# Nanobody variants against Spiroplasma dihydrofolate reductase

The surface this nanobody covers on Spiroplasma dihydrofolate reductase is built from helices and loops. It mixes nonpolar side chains, including leucine, valine, methionine and proline, with lysines and small polar residues that offer salt bridges and hydrogen bonds.

Target sequence: MISFLWAQTESGIIGKDNQLPWNIKEEMQHFINYTKGKTVLMGRNTWESLSVKPLPNRKNILITSRKLEKSYNNLEISKNLKEILEKYKSTNEELVVIGGSQIYSTAFDYADKLVISVIKEEYQGDKYAPKWDKNDFNLTKEENYKEFTVYYYERY

Starting nanobody: QLQLVESGGGLVQAGGSMRLSCAASRNEDLALMGWHRQAPGKQRELVAKIFDDSIDYADSVKGRFTISRDNTKNTVYLQMNSLKVEDTAVYYCAAVRSAFSKRYWGQGTQVTVSS

The predicted pose of the binder on its target:
């Protein structure tokens, strides 16, 4: 099973200068709680933006053709995004795609679930959430917080 | 701006113990707090970190050093036991607000272990 997890502004911004433009404690806690104990998948730019890598208490998959200078426990490196997606599509194990924008766009047709935080305050940025058709997904839950709302979607 | 202030360094004989403290200038939740060190002529290296409920240690300090955190004071501690001459370094506190935010560094505190 494949879930996409991201946070965006209402205008669709997900990043600026390879970082989050905001610092919202409860949204970071939501990200930690949702991904803990699961497998996360990311591209090179998202990996480089992490100040904590690999993310502890979860299996990390990095999609890149470049070599890392350092080896890490709990990290799998792959050049083949499609192979990883097809593996998890056929199992009950949840793969959580955590970015970046190119990975979201390339892998979007594999997404079974979308878990999207919409930040109430607007920020400027240079990376955008994937464009997607809300008619393809059923909104199953929303959780309202002071600074953001989390929307849960499931593909029909 | 978040600032980190280390204290507790100094001179200690081999086999001794020392406790470092690092306090954040603001009362905020920090996703990670931890310690790095830089010995003369070497690159800065991780010593220990706390991220959420996960604690990680460098292999060279496992069993000798203990990291702990007081969230009510936004303070991280490093208890260093069975100190060795090779533990001599400047020790830097590090913190991040989230997994994706920039890392903040303290000014460093000198730890010198004499034989």
């Amino acid at each position: 099973m494949i879930s996409f997890l991201w946070a965006q502004t209402e205008s669709g911004i997900i990043g600026k200068d390879n970082q989050l433009p905001w610092n919202i404690k409860e949204e970071m806690q939501h990200f930690i709680n949702y991904t803990k104990g699961k497998t996360v998948l990311m591209g090179r730019n998202t990996w480089e933006s992490l100040s904590v890598k690999p993310l502890p208490n979860r299996k990390n998959i990095l999609i890149t053709s470049r070599k890392l200078e350092k080896s890490y426990n709990n990290l799998e490196i792959s050049k083949n995004l499609k192979e990883i997606l097809e593996k998890y599509k056929s199992t009950n194990e949840e793969l959580v795609v955590i970015g970046g924008s190119q990975i979201y766009s390339t892998a979007f047709d594999y997404a079974d679930k979308l878990v999207i935080s919409v930040i109430k305050e607007e920020y400027q940025g240079d990376k955008y959430a994937p464009k997607w058709d809300k008619n393809d997904f059923n909104l199953t839950k929303e959780e309202n917080y002071k600074e953001f709302t989390v929307y849960y979607y499931e593909r029909y | 701006q978040l600032q980190l202030v280390e204290s507790g360094g100094g001179l200690v004989q081999a086999g001794g113990s020392m406790r470092l403290s690092c306090a954040a200038s603001r009362n905020e939740d920090l996703a990670l707090m931890g310690w790095h060190r830089q010995a003369p002529g070497k690159q800065r290296e991780l010593v220990a970190k706390i991220f959420d409920d996960s604690i990680d240690y460098a292999d060279s300090v496992k069993g000798r050093f203990t990291i702990s955190r007081d969230n009510t004071k936004n303070t991280v501690y490093l208890q260093m036991n069975s100190l060795k001459v090779e533990d001599t370094a400047v020790y830097y506190c590090a913190a991040v607000r989230s997994a994706f935010s920039k890392r903040y560094w303290g000014q460093g505190t000198q730890v010198t272990v004499s034989s």

Residues are numbered sequentially along each chain, not by an antibody scheme. All three binding loops start out touching the target: CDR1 meets target Lys25 and Val52, CDR2 covers the region around Ile32, Lys36 and Pro56, and CDR3 lies against Asn23, Met28 and Ser51. From CDR3, binder Phe100 also reaches target Leu20, Phe31 and Leu50.

All structures and effects here are computed rather than measured, by comparing predicted interfaces. Each mutant is built from and judged against the parent, the best design so far. Replacements always refer to the binder.

## p.Leu32Phe

Binder Leu32, in CDR1, rests against target Val52. With phenylalanine here, predicted binding is weaker, and leucine stays. The mutant has no reliably modelled pose, so its contacts cannot tell us why.

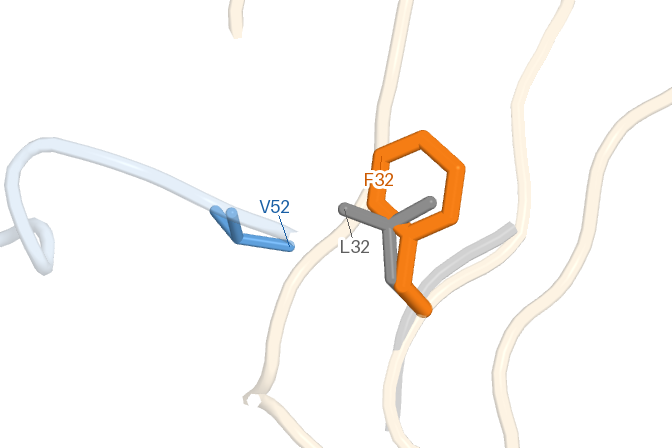
Close-up of p.Leu32Phe with target Val52, showing the old side chain in gray, the new one in orange and the target in blue. These views use one predicted model apiece and draw its polar contacts as dashes; the description keeps to bonds found in a majority of the models.

## p.Leu32Ile

Isoleucine replaces the same leucine beside target Val52, keeping its size but branching closer to the backbone. The change is expected to hurt and is not kept. The pose is again uncertain, although a difference between isomers suggests that shape matters here as well as hydrophobicity.

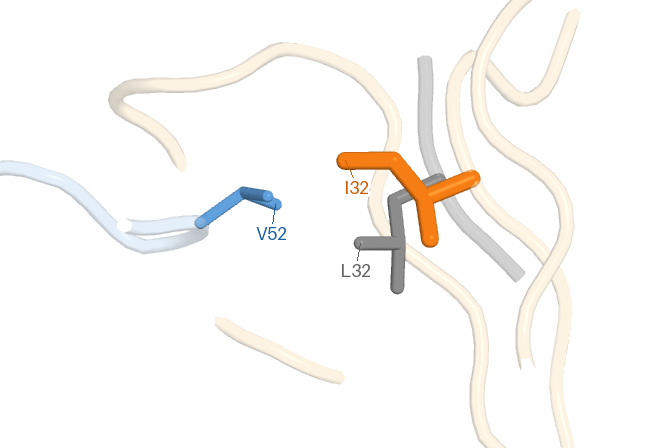
The p.Leu32Ile replacement beside target Val52.

## p.Asp29Tyr

Binder Asp29, in CDR1, lies against target Lys25. Tyrosine makes predicted binding stronger, and this mutant becomes the parent. The new residue keeps the Lys25 contact and also reaches target Met28. An aromatic ring probably covers methionine and the hydrocarbon stem of lysine better than a short carboxylate side chain can.

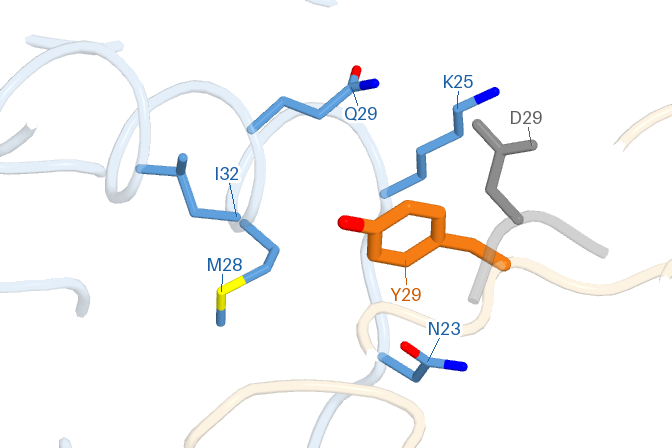
The p.Asp29Tyr replacement with target Lys25, Met28 and Gln29.

## p.Ser101Leu

In CDR3, binder Ser101 shares a backbone hydrogen bond with target Ser51. The predicted effect of leucine is negative, so serine stays. Leucine preserves that bond and adds packing against target Leu20 and Asn23, but binder Phe51 loses target Leu55 and binder Ser54 loses target Pro56. The added bulk may shift the nanobody at the expense of CDR2.

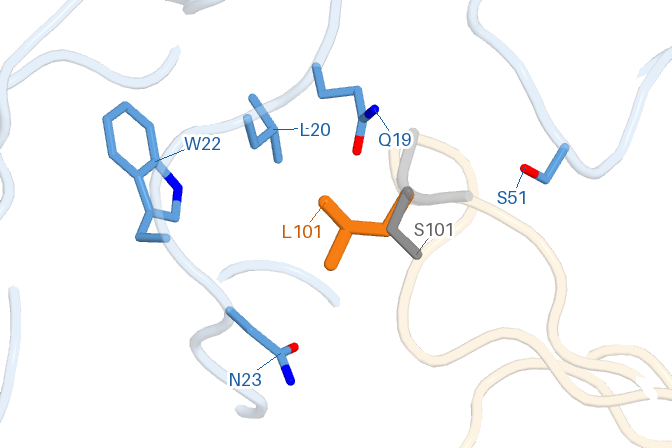
The p.Ser101Leu replacement with target Leu20, Asn23 and Ser51.

## p.Tyr29Leu

The parent's Tyr29 spans target Lys25 and Met28. Exchanging it for leucine weakens predicted binding, and tyrosine is retained. Leucine touches Lys25 but not Met28, and binder Phe51 parts from target Leu55. Since aspartate also misses Met28, the ring's reach seems to matter more than nonpolar character alone.

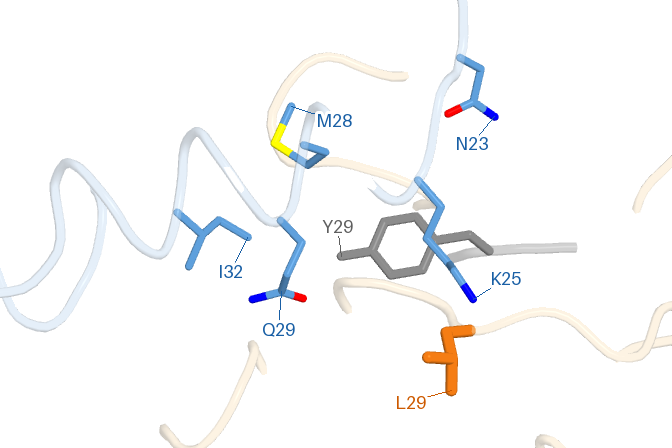
The p.Tyr29Leu replacement near target Lys25, Met28 and Gln29.

## p.Ser98Asn

Binder Ser98, in CDR3, contacts target Met28. Asparagine leaves predicted binding about the same, and the parent stands. The larger residue still lies against Met28, which binder Ala99 also touches in this mutant. Its amide gains no hydrogen bond to the target, so either small polar residue appears adequate.

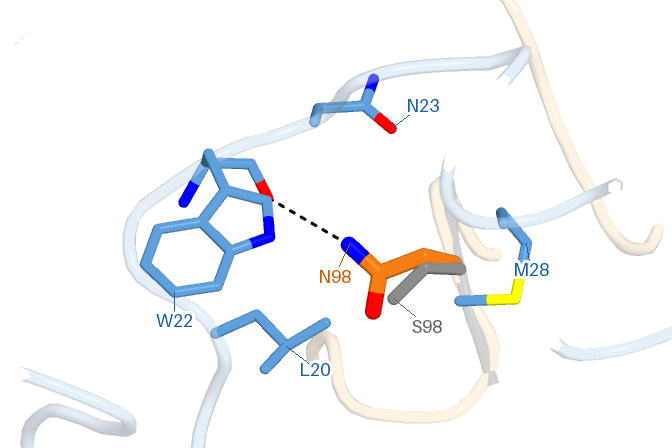
The p.Ser98Asn replacement with target Leu20, Asn23 and Met28.

## p.Arg97Ser

Binder Arg97, also in CDR3, leans on target Asn23. Shortening it to serine is expected to hurt, so arginine remains. Serine only grazes target Asn23 and Met28. The lost packing is the likely cost, and a new contact between binder Tyr29 and target Gln29 does not make up for it.

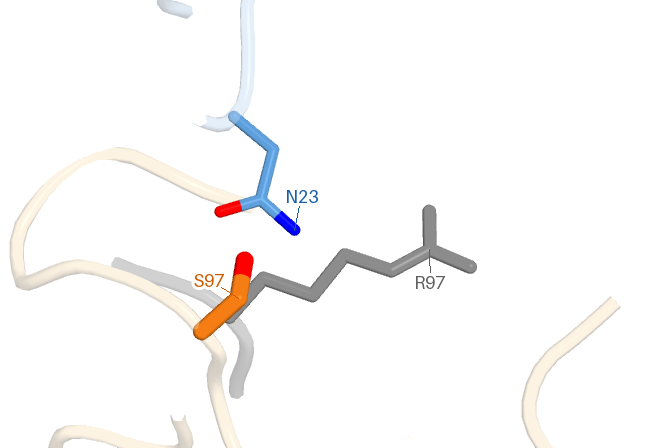
The p.Arg97Ser replacement beside target Asn23.

## p.Phe51Met + p.Asp53Ser

In CDR2, binder Phe51 sits among target Ile32, Val52, Leu55 and Pro56, while binder Asp53 forms a salt bridge with target Lys36. With methionine and serine in their places, predicted binding is much weaker, and neither is kept. No dependable pose emerges. Losing a rigid ring from a nonpolar patch is a plausible cause, but this mutant cannot separate the two replacements.

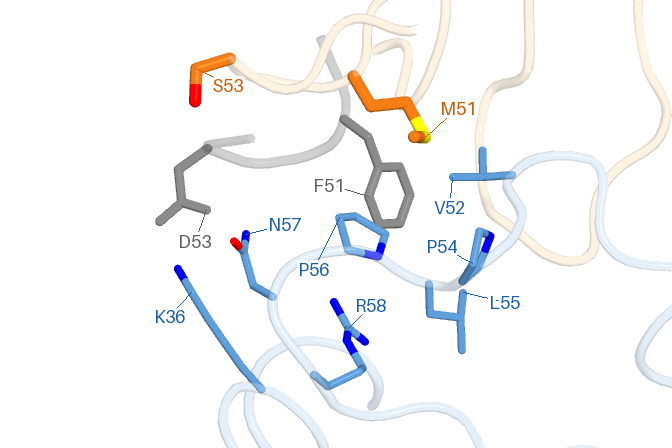
The p.Phe51Met + p.Asp53Ser pair with target Lys36, Val52, Leu55 and Pro56.

## p.Val96Ala

Binder Val96, near the start of CDR3, presses against target Ser51. Trimming it to alanine has a positive predicted effect, and Ala96 joins Tyr29 in the parent.

Alanine itself hardly reaches the target, but its neighbors rearrange. Binder Leu32 moves from target Val52 to Ser51, binder Lys49 meets target Val52, and the backbone hydrogen bond to target Ser51 passes from binder Ser101 to Ser98. The smaller side chain may give this target loop room to settle.

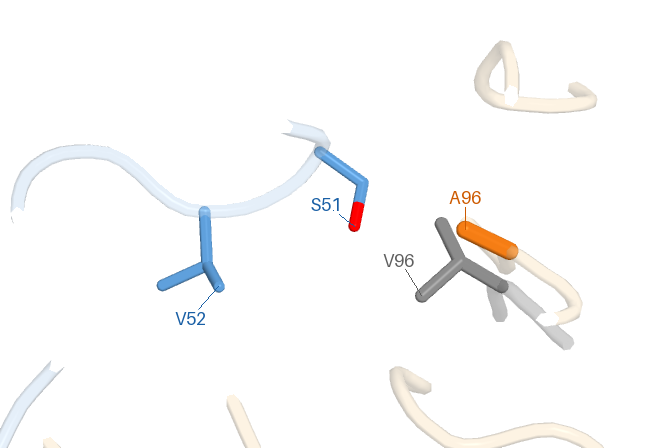
The p.Val96Ala replacement with target Ser51 and Val52.

## p.Leu32Asn

Binder Leu32 now rests on target Ser51. Asparagine, similar in size but polar, makes predicted binding much weaker and is dropped. It does form a hydrogen bond to Ser51. That bond probably cannot repay the loss of nonpolar packing and the cost of stripping water from an amide.

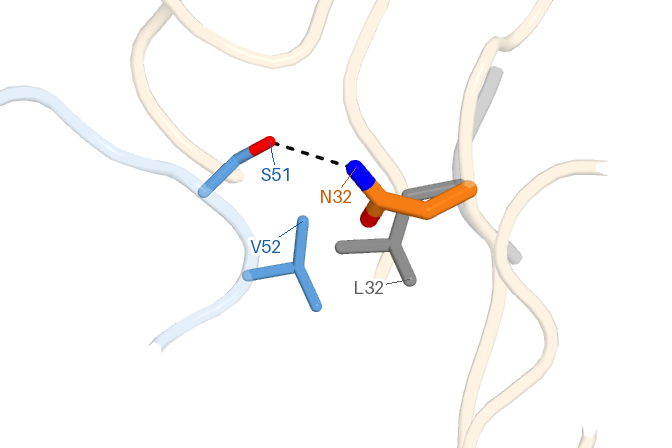
The p.Leu32Asn replacement beside target Ser51 and Val52.

## p.Leu32Tyr

Tyrosine next replaces the leucine that touches target Ser51. The predicted effect is roughly neutral, and leucine stays. The ring contacts target Val52 instead, while binder Phe100 picks up target Ile98. An aromatic residue can therefore fit here. The contrast with phenylalanine could reflect the hydroxyl or the room left by binder Ala96, since both differ between those mutants.

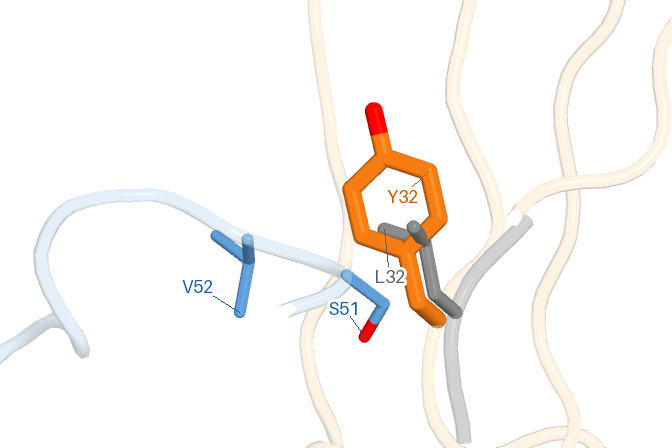
The p.Leu32Tyr replacement beside target Ser51 and Val52.

## p.Arg103Thr

Binder Arg103, in CDR3, lies against target Ser51 and hydrogen bonds to its backbone. Predicted binding is essentially unchanged with threonine, which is not carried forward. Threonine makes only glancing contact with Ser51, suggesting that arginine's interactions bring little net benefit.

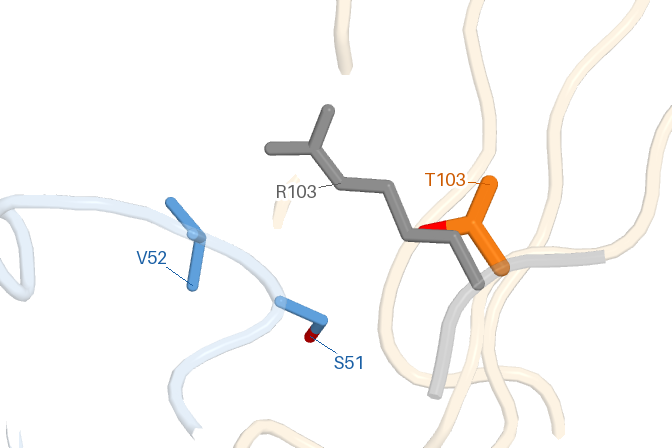
The p.Arg103Thr replacement with target Ser51 and Val52.

## p.Asp53Tyr

Binder Asp53 pairs its charge with target Lys36. Tyrosine is expected neither to help nor to hurt, so aspartate remains. The ring just brushes target Gln29, and both binder Asp52 and position 53 lose their salt bridges to Lys36. A new hydrogen bond from binder Ser54 to target Asn57 may compensate, or the charge pairs may contribute little.

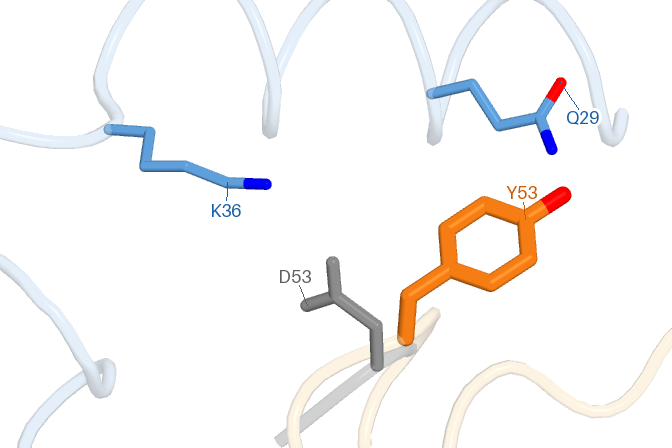
The p.Asp53Tyr replacement near target Gln29 and Lys36.

## p.Phe51Tyr

Binder Phe51 occupies the patch formed by target Ile32, Val52, Leu55 and Pro56. Adding a hydroxyl to make tyrosine weakens predicted binding, and phenylalanine is kept. The ring has the same partners, but binder Phe100 loses target Thr46, and the backbone hydrogen bond to target Ser51 returns from binder Ser98 to Ser101. The hydroxyl may suit this nonpolar site poorly and disturb how CDR3 sits.

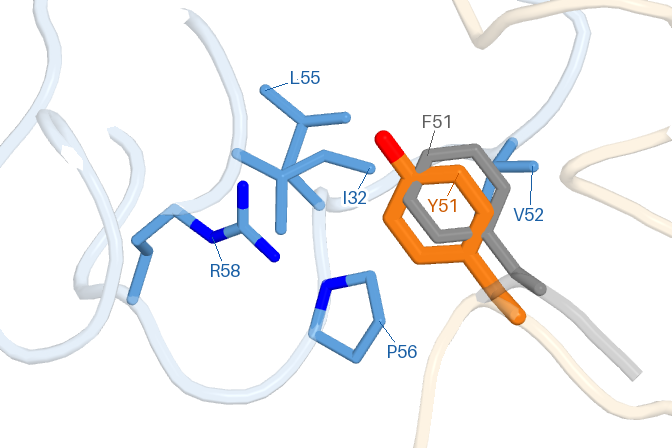
The p.Phe51Tyr replacement among target Ile32, Val52, Leu55 and Pro56.

## p.Ser54Tyr + p.Arg103His

Binder Ser54, in CDR2, touches target Pro56, while binder Arg103 both packs against and hydrogen bonds to target Ser51. With tyrosine and histidine respectively, predicted binding is stronger, and both enter the parent.

Tyr54 stays on Pro56, and His103 keeps the hydrogen bond to the Ser51 backbone without the packing. Binder Tyr29 also gains a hydrogen bond to target Gln29. Aromatic rings often stack well on proline, which offers one explanation, but neither replacement is tested alone.

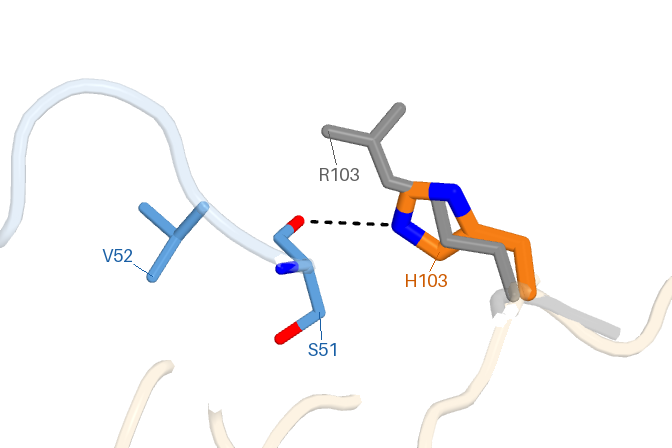
The p.Arg103His replacement with target Ser51 and Val52.

## p.Glu28His

Binder Glu28, in CDR1, scarcely reaches target Asn23. Histidine makes no appreciable difference to predicted binding and is not adopted. Its contact is equally faint, although binder Arg97 gains a backbone hydrogen bond to Asn23. This position probably lies too near the rim for the exchange to matter.

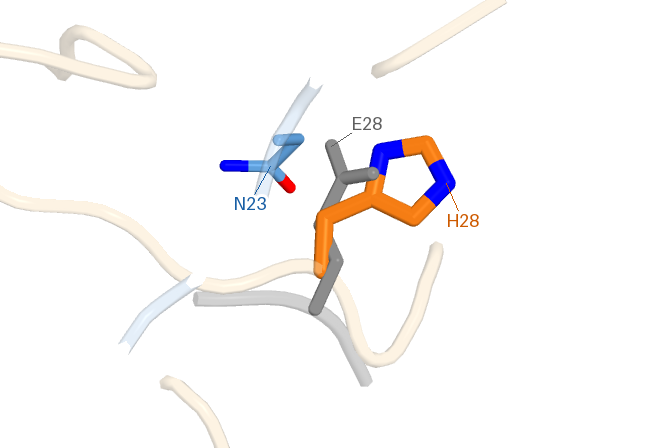
The p.Glu28His replacement near target Asn23.

## p.Arg97Val

Binder Arg97 still lies along target Asn23. With valine, predicted binding holds about level, and the parent is unchanged. Valine keeps that packing. Binder Ala99 gains a backbone hydrogen bond to target Ser51 and binder Phe100 reaches target Met28, while binder Tyr29 loses its bond to target Gln29. Taken with the serine mutant, this suggests that packing matters more than charge here.

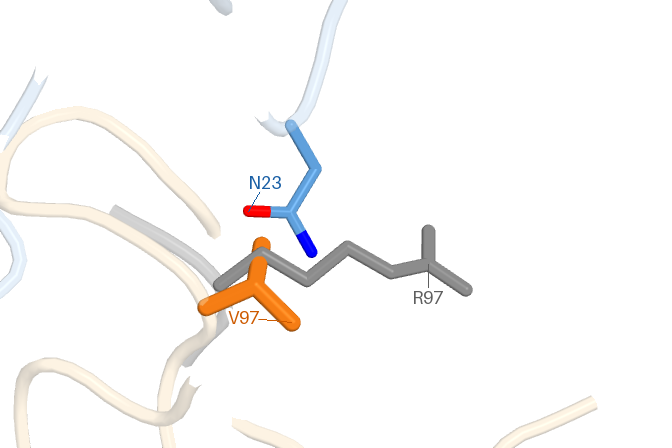
The p.Arg97Val replacement beside target Asn23.

## p.Glu28Ile + p.Leu32Val

In CDR1, binder Glu28 skims target Asn23 and binder Leu32 contacts target Ser51. Introducing isoleucine and valine together has a strongly negative predicted effect, so both are discarded.

Ile28 finds no lasting partner, while Val32 touches target Ser51 and Val52. Binder Tyr29 leaves target Met28 and switches its backbone hydrogen bond from target Asn23 to Lys25, as binder Leu30 moves onto Lys25 and Met28. Binder Phe51 also loses target Leu55. A reshaped CDR1 is the likely cause, though either replacement could be responsible.

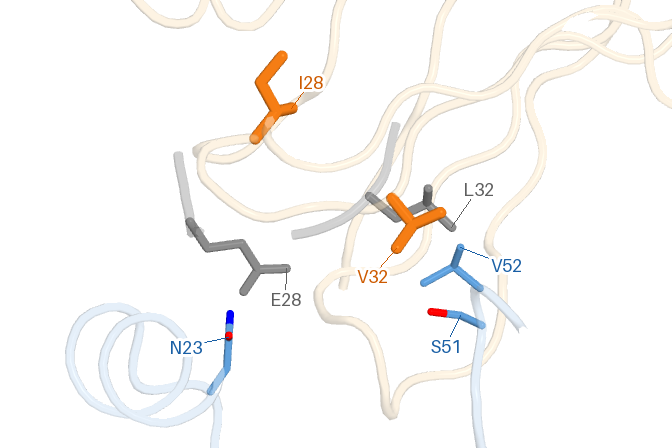
The p.Glu28Ile + p.Leu32Val pair with target Asn23, Ser51 and Val52.

## The final design

The best design carries p.Asp29Tyr + p.Ser54Tyr + p.Val96Ala + p.Arg103His. Its predicted binding is much stronger than that of the starting nanobody, and its interface is modelled with confidence.

Final sequence: QLQLVESGGGLVQAGGSMRLSCAASRNEYLALMGWHRQAPGKQRELVAKIFDDYIDYADSVKGRFTISRDNTKNTVYLQMNSLKVEDTAVYYCAAARSAFSKHYWGQGTQVTVSS

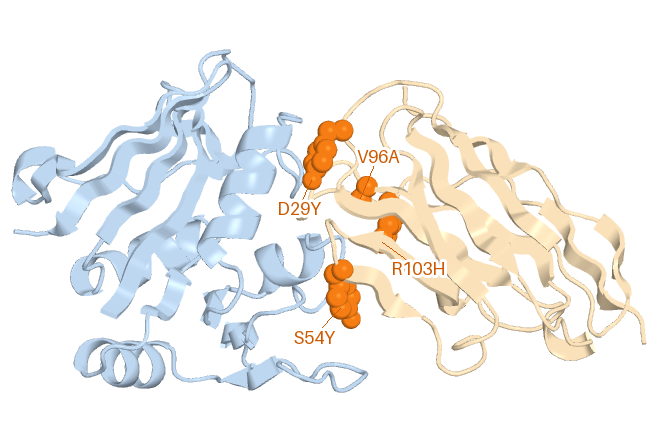
The whole final complex, with the target pale blue, the binder pale orange and side chains that differ from the start as orange spheres.

## What this target wants from a binder

The predictions favor aromatic rings over the target's nonpolar patches: binder Tyr29 across target Lys25 and Met28, and binder Phe51 among target Ile32, Val52, Leu55 and Pro56. Binder Phe100 nestles against target Leu20, Phe31, Thr46 and Leu50, although no mutant tests its importance.

Around target Ser51, they favor a small alanine at binder position 96 and leucine at 32, where tyrosine is also tolerated alongside Ala96. Binder position 97 appears to need enough hydrocarbon to pack against target Asn23, and binder Tyr54 and His103 are favored as a pair. Charge at binder position 28, 53, 97 or 103 appears individually dispensable.

In the binder, the predictions argue against aspartate or leucine at 29, asparagine at 32, tyrosine at 51, serine at 97 and leucine at 101. Isoleucine and phenylalanine at 32 are disfavored in the starting background, and the pairs p.Phe51Met + p.Asp53Ser and p.Glu28Ile + p.Leu32Val are expected to hurt greatly. An extra contact or hydrogen bond should always be weighed against the packing it displaces.